Editing a nanobody against a Brachybacterium DUF1795 protein

Target, a DUF1795 domain-containing protein from Brachybacterium: MTTATRTVTVQDPESTVPPMALDLPAGWVEVADAGPVLGAFSDARSLDPGIASNATLTAVPLAAGTDLEAWQSVVREEQLSTLPDLQVIEDRRLDTDDGTAQWHDSSVMTDPNGATLLVRRWSRVVPGIGLTLTLTTLPTVDARHGELFDGLAASWRLGASPRNGDSDARS

Starting nanobody: EVQLVESGGGLVQPGGSLRLSCVGSGRTFRLYTVGWYRQAPGQEPEFLARINSFGRTTYADSVKGRFTISRDLAKSTVYLQMDYLKPEDTAVYYCNAELPFLNIEAWGQGTQVTVSS

Backbone model:
């Protein structure tokens, strides 16, 4: 019952960003108003006061030749220069099952209301584009459900070409 | 760290136009999603428009067709062109910049727009 996942696909047909898929944990839903992100998802069953655990998918353009490590160096510099109370827990390269390199970092920070947040990010590079899956939660929730969040990140995958009705379609 | 400076506000008659500017500092500004919000006295801020680092725009229904957001990367500037202004557009207009993958956000100090005869 609580272990079932549901696959969601995130696609922007007007950009070169590849389609992406995630297997959402039970009780998680896609958020209709994603704001500035490609996709937003939250734990609709959260009982914690304040914030429901949530995840976003984002993309940014990268300068030619930027690899994962170079991009993450820029990201870390920006983060440290802007968030003086940030406490880094983890910041390292991961290899995925499909051989694609990822970067994982985890940090604790204070939101504008004084609440302590735990933020985990998984990052990867495709040509010209940096992709990030960002999980925002509470430290106590991460301690209890961290395996669920690892599973969400492991399910993150890049999809095939878009289906925008070009002449190649057989259906 | 990114700092934002808005300009271009002022007094304009109904039906008139204004162009607001938001100048961003820092070498990473081009990666930020930049948006415009407004706040009238006694009300919550209202989202108007945003433009992301790829140049894709999003508009609130209340201003679609009248407001246009644009970006000049060379000048580190985001513009809000406001046409067919109405008295209900009177507010302080704020520039906002977000780097969503880092949960980083910056706000400008605001610029007053007054639409009145």
């Amino acid at each position: 019952m609580t272990t079932a996942t549901r696959t969601v696909t995130v696609q922007d047909p007007e950009s070169t960003v590849p389609p992406m898929a995630l297997d959402l944990p039970a009780g998680w839903v896609e958020v209709a108003d994603a704001g500035p992100v490609l996709g937003a998802f939250s734990d609709a069953r959260s009982l914690d006061p304040g914030i429901a655990s949530n995840a976003t998918l984002t993309a940014v353009p990268l300068a030619a030749g930027t690899d994962l490590e170079a991009w993450q160096s820029v990201v870390r510099e920006e983060q440290l220069s802007t968030l003086p109370d940030l406490q880094v827990i983890e910041d390292r390269r991961l290899d995925t099952d499909d051989g694609t390199a990822q970067w994982h970092d985890s940090s604790v920070m204070t939101d504008p209301n004084g609440a302590t947040l735990l933020v985990r990010r998984w990052s990867r590079v495709v040509p010209g584009i940096g992709l990030t899956l960002t999980l925002t939660t509470l430290p106590t929730v991460d301690a209890r459900h961290g395996e669920l969040f690892d599973g969400l990140a492991a399910s993150w995958r890049l999809g095939a070409s878009p289906r925008n009705g070009d002449s190649d379609a057989r259906s | 760290e990114v700092q934002l400076v808005e300009s271009g506000g002022g007094l304009v008659q109904p039906g008139g136009s204004l162009r607001l500017s938001c100048v961003g500092s820092g070498r990473t500004f081009r990666l930020y999603t930049v948006g415009w919000y407004r706040q009238a006295p006694g009300q919550e801020p209202e989202f108007l428009a945003r433009i992301n680092s790829f140049g894709r725009t999003t508009y609130a229904d209340s201003v679609k067709g009248r407001f246009t957001i644009s970006r000049d990367l060379a000048k580190s500037t985001v513009y809000l062109q406001m046409d067919y202004l109405k008295p209900e557009d009177t507010a302080v207009y704020y520039c906002n910049a977000e780097l969503p993958f880092l949960n980083i956000e910056a706000w400008g100090q605001g610029t007053q727009v007054t639409v009145s005869s």

The site spanned a largely hydrophobic strand surface around target V60, a helix carrying E77 and E78, and loops bearing D12, E14 and P36. Numbering is sequential along each chain. All structures and binding outcomes here were computed, not measured.

Each mutant was made from the best design so far, called the template. Edited positions belong to the nanobody, and the residues they touched belong to the target.

1. The first mutant changed S to Y at position 53, which lay against P61, and E to L at position 98, which grazed P36. Against the template, the edits sharply lowered predicted affinity. No reliable pose emerged, so the cause was unclear, though tyrosine may have been too bulky beside P61.

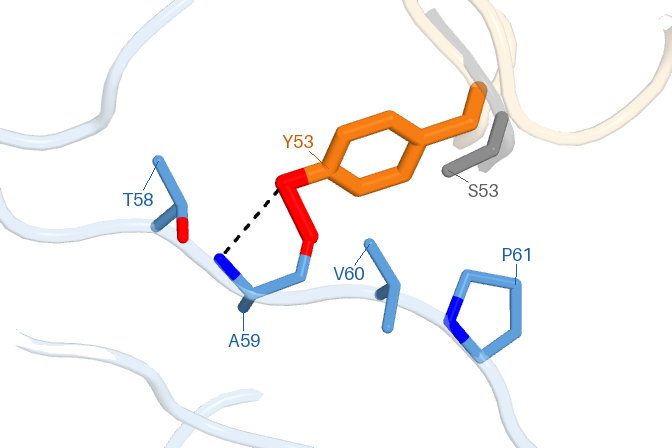
S to Y at position 53 near target T58 to P61, with the old side chain gray, the new one orange and target residues blue. These views use one predicted model apiece and draw its polar contacts as dashes; the text goes by what most predictions agree on, which may be fewer bonds.

2. Next came L to W at position 31 in CDR1 and I to Y at position 104 in CDR3. L31 had skimmed V60 and P61, while I104 met E78, T82 and L83. With these edits, the modelled binder appeared to bind more tightly, and it became the template. W31 packed against V60, W71, V74 and V75 and hydrogen-bonded to the P61 backbone, whereas Y104 kept only T82. The large indole probably filled a hydrophobic patch, although neither edit was tested alone.

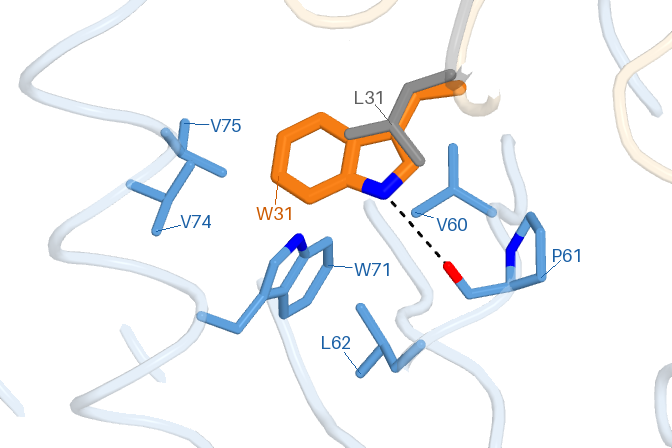
L to W at position 31, with target V60, P61, W71, V74 and V75.

3. This mutant took Y to L at position 32 and F to L at position 101. Y32 had hydrogen-bonded to E78, and F101 had contacted V60, V75, R121 and T132. The pair was predicted to be roughly binding-neutral, and the template stayed. L32 lost contact, but L101 retained T132 and a backbone hydrogen bond to R121. New salt bridges, from binder R27 to E78 and binder R56 to E14, may have compensated.

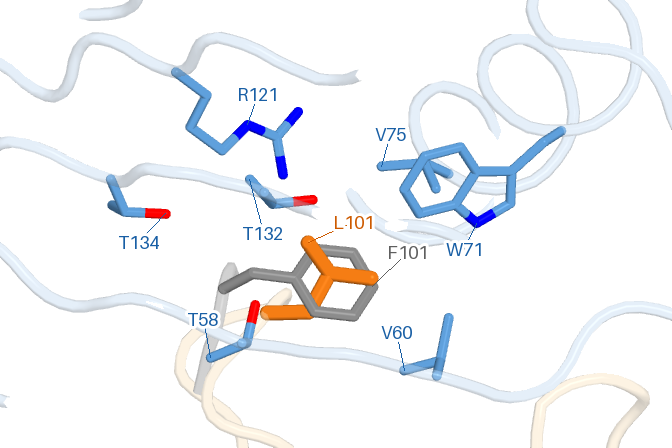
F to L at position 101, with target V60, V75, R121 and T132.

4. The edits were W to E at position 31, on the hydrophobic patch, and R to A at position 50, which rested on G35 and P36. The prediction flagged this mutant as probably far looser than the template. E31 touched V60 and hydrogen-bonded to W71 but lost V74 and V75, while A50 held nothing steadily. Both lost packing and a charge on a greasy surface could have contributed.

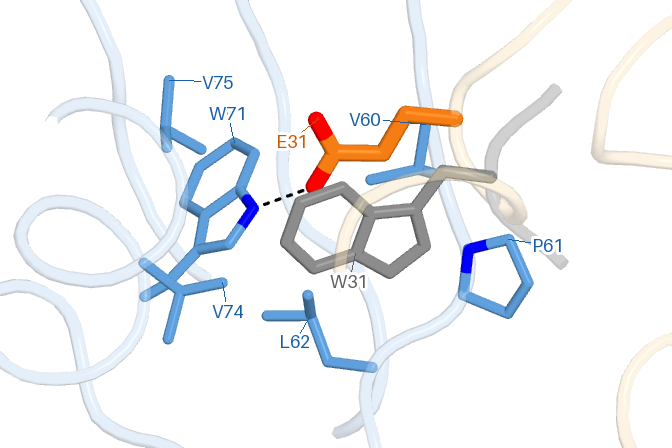
W to E at position 31, with target V60, W71, V74 and V75.

5. Here R to Y at position 56 accompanied L to A at position 102. R56 had formed a salt bridge with D12, and L102 had leaned on E78 and Q79. Predicted binding suffered badly. Y56 lay against E14 with no charge to offer D12, and A102 seemed too short to reach the helix.

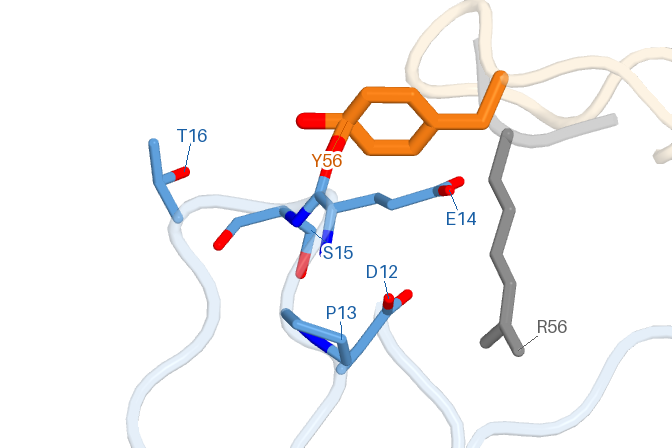
R to Y at position 56, with target D12 to T16.

6. This mutant combined R to M at position 50, beside G35 and P36, with R to K at position 56, the partner of D12. Its computed affinity held about steady, and it was not adopted. M50 preserved the packing and K56 the salt bridge, suggesting that position 50 could do without its charge and position 56 could use either cation.

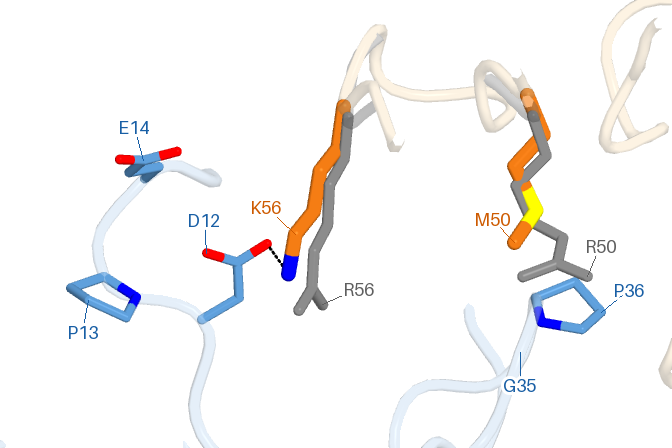
R to M at position 50 and R to K at position 56, with target D12, E14, G35 and P36.

7. W to L at position 31, on the hydrophobic patch, came with P to F at position 100, which touched P36 and V37. Relative to the template, the edits lowered predicted affinity. F100 kept those neighbors, although binder T33 and R50 slipped off that loop. L31 reached V60 and W71 but missed V74, V75 and the backbone hydrogen bond, so hydrophobicity alone seemed insufficient.

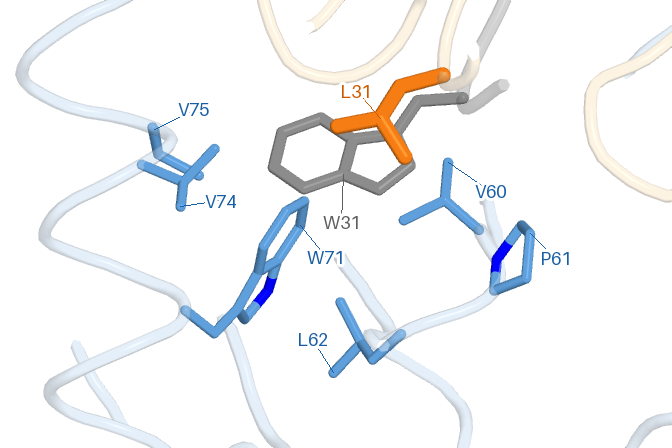
W to L at position 31, with target V60, P61, W71, V74 and V75.

8. The edits were T to S at position 33, against P36, and N to P at position 103, which brushed M109, V119 and T136. In the model, the binder appeared to bind about as tightly, leaving the template in place. S33 still met P36, and P103 settled against L83 and M109. That gain may have been offset by binder R50 leaving G35 and P36.

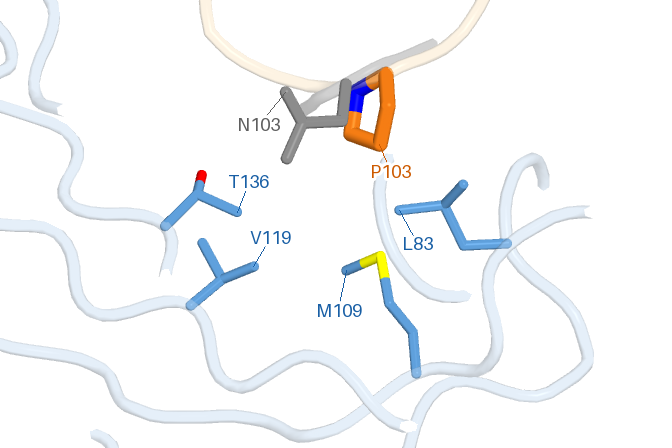
N to P at position 103, with target L83, M109, V119 and T136.

9. This mutant paired W to Q at position 31, on the hydrophobic patch, with R to Y at position 56, opposite D12. The combination was predicted to hinder binding greatly. Q31 kept V60 and the bond to the P61 backbone but lost W71, V74 and V75, and Y56 traded the salt bridge for contact with E14. Preserving the hydrogen bond was apparently not enough.

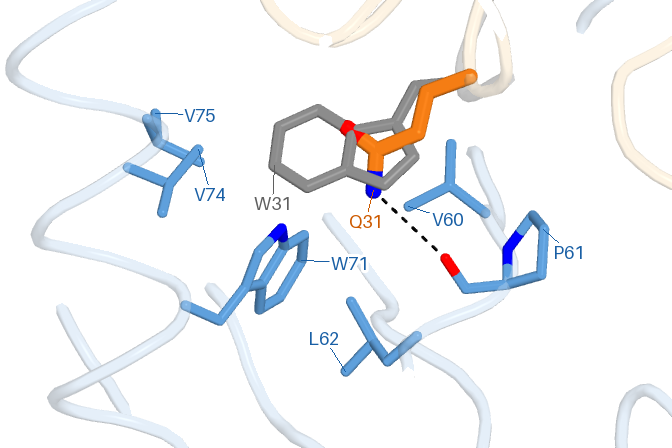
W to Q at position 31, with target V60, P61, W71, V74 and V75.

10. T to D at position 28 joined R to N at position 56. T28 had packed against and hydrogen-bonded to E78, while R56 paired with D12. The model flagged the mutant as probably looser than the template. D28 merely grazed V74, perhaps repelled by the acidic helix, and N56 offered D12 only a neutral hydrogen bond.

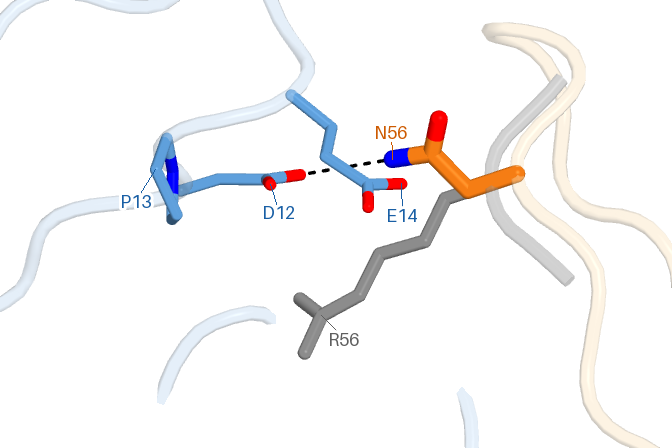
R to N at position 56, with target D12, P13 and E14.

11. The edits were W to Y at position 31 and R to Y at position 56, replacing the residues on the hydrophobic patch and at D12. Computed binding suffered. Y31 met V60 and L62 but missed the helix. Y56 lay along E14 and S15, hydrogen-bonding to the E14 backbone. The loss was milder than with Q31 beside the same Y56, suggesting that an aromatic ring partly stood in for tryptophan.

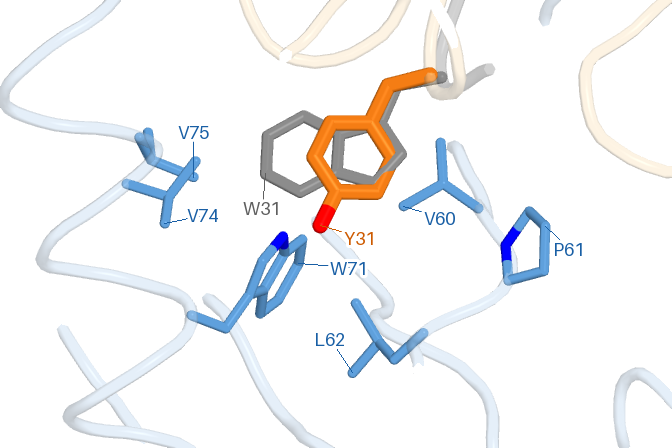
W to Y at position 31, with target V60, L62, W71, V74 and V75.

12. This mutant changed R to I at position 30, which skimmed P61, and Y to H at position 104, which rested on T82. Its predicted affinity improved, and it became the template. Both new residues kept their predecessors' contacts. Binder R27 gained a salt bridge to E78, while binder T28 and Y32 lost their hydrogen bonds to it. The contacts did not clearly explain the gain.

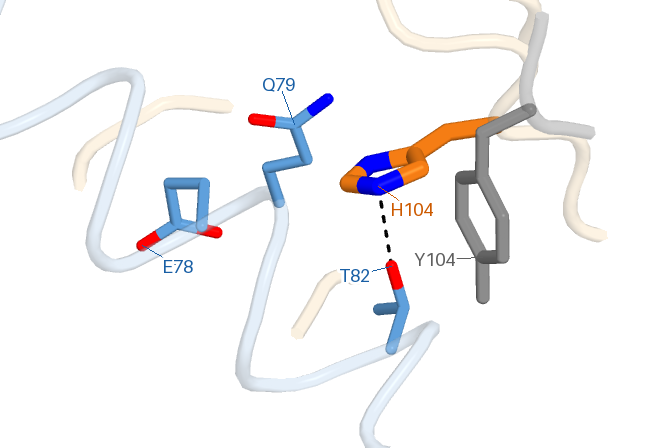
Y to H at position 104, with target E78, Q79 and T82.

13. T to S at position 33, against P36, came with F to S at position 54 in CDR2, which nestled among V17, A59, V60, P61 and I129. Compared with the template, the edits greatly lowered predicted affinity. S33 only grazed P36, and S54 only brushed D12 and S15. Because S33 had been tolerated in mutant 8, losing the phenyl ring was the likelier cause.

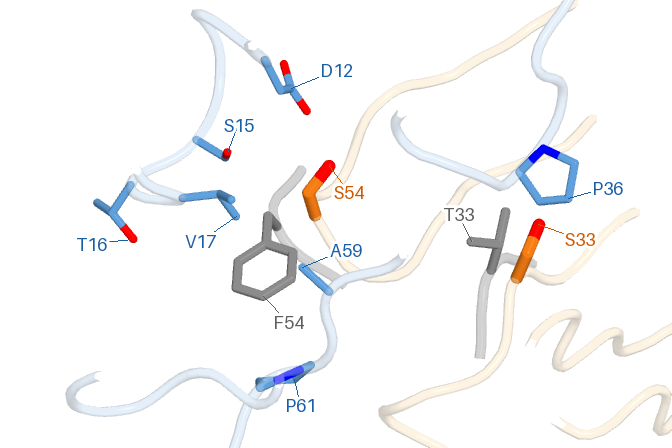
F to S at position 54 and T to S at position 33, with target V17, P36, A59 and P61.

14. The edits were W to I at position 31, on the hydrophobic patch, and F to Y at position 101, which contacted V75, R121 and T132. With them, the modelled binder appeared to bind far less tightly. It found no dependable pose, so any reason was speculative: isoleucine may have underfilled the patch, or the added hydroxyl may have fitted poorly.

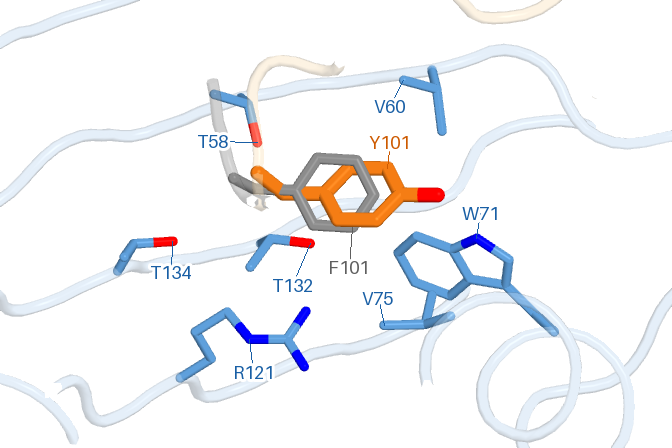
F to Y at position 101, with target V60, V75, R121 and T132.

15. This mutant took W to A at position 31, again on the patch, and F to R at position 101, beside V75, R121 and T132. The pair was predicted to hinder binding severely, and no pose could be trusted. Alanine would remove most of the packing, and arginine might be repelled by target R121, but the effects could not be separated.

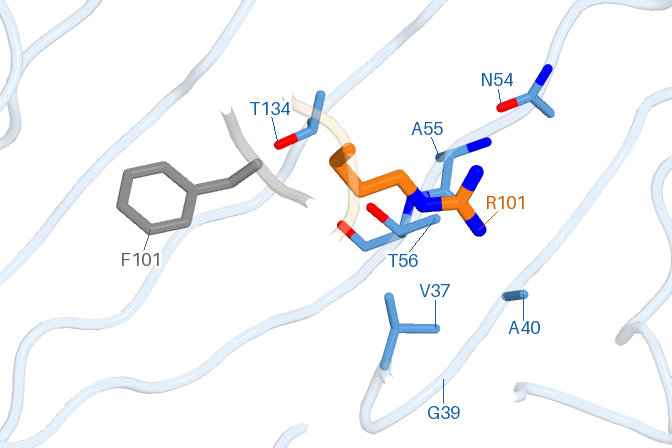
F to R at position 101, overlaid on the template's pose, with target V37, N54, T56 and T134.

Mutant 12 was the best overall, carrying I30, W31 and H104. It had a confidently modelled interface and was predicted to bind far better than the starting nanobody.

Final sequence: EVQLVESGGGLVQPGGSLRLSCVGSGRTFIWYTVGWYRQAPGQEPEFLARINSFGRTTYADSVKGRFTISRDLAKSTVYLQMDYLKPEDTAVYYCNAELPFLNHEAWGQGTQVTVSS

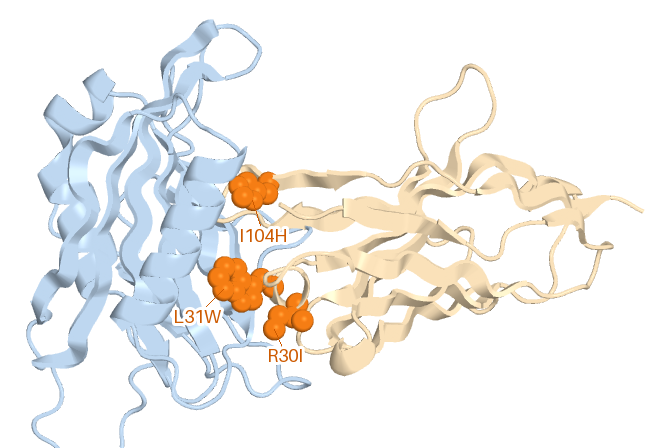
The final complex, with the target pale blue, the nanobody pale orange and side chains differing from the start as orange spheres.

The predictions favored a hydrophobic center built on binder W31, bridging target V60 and the helix, and binder F54, beside target V17 and I129. Position 101 suited a nonpolar side chain, F or L. At the edges, the favored designs offered R or K at position 56 for target D12, and R27 for target E77 and E78. They kept a long side chain at position 50 by target P36, L102 by target Q79, and H104 on target T82.

The models argued against replacing W31, shrinking F54, removing the charge at position 56 or placing an acid at position 28. Y53, L98, A50, A102 and Y or R at position 101 also appeared only in mutants predicted to be much weaker. Since every edit came paired with another, these single-position preferences remain inferences.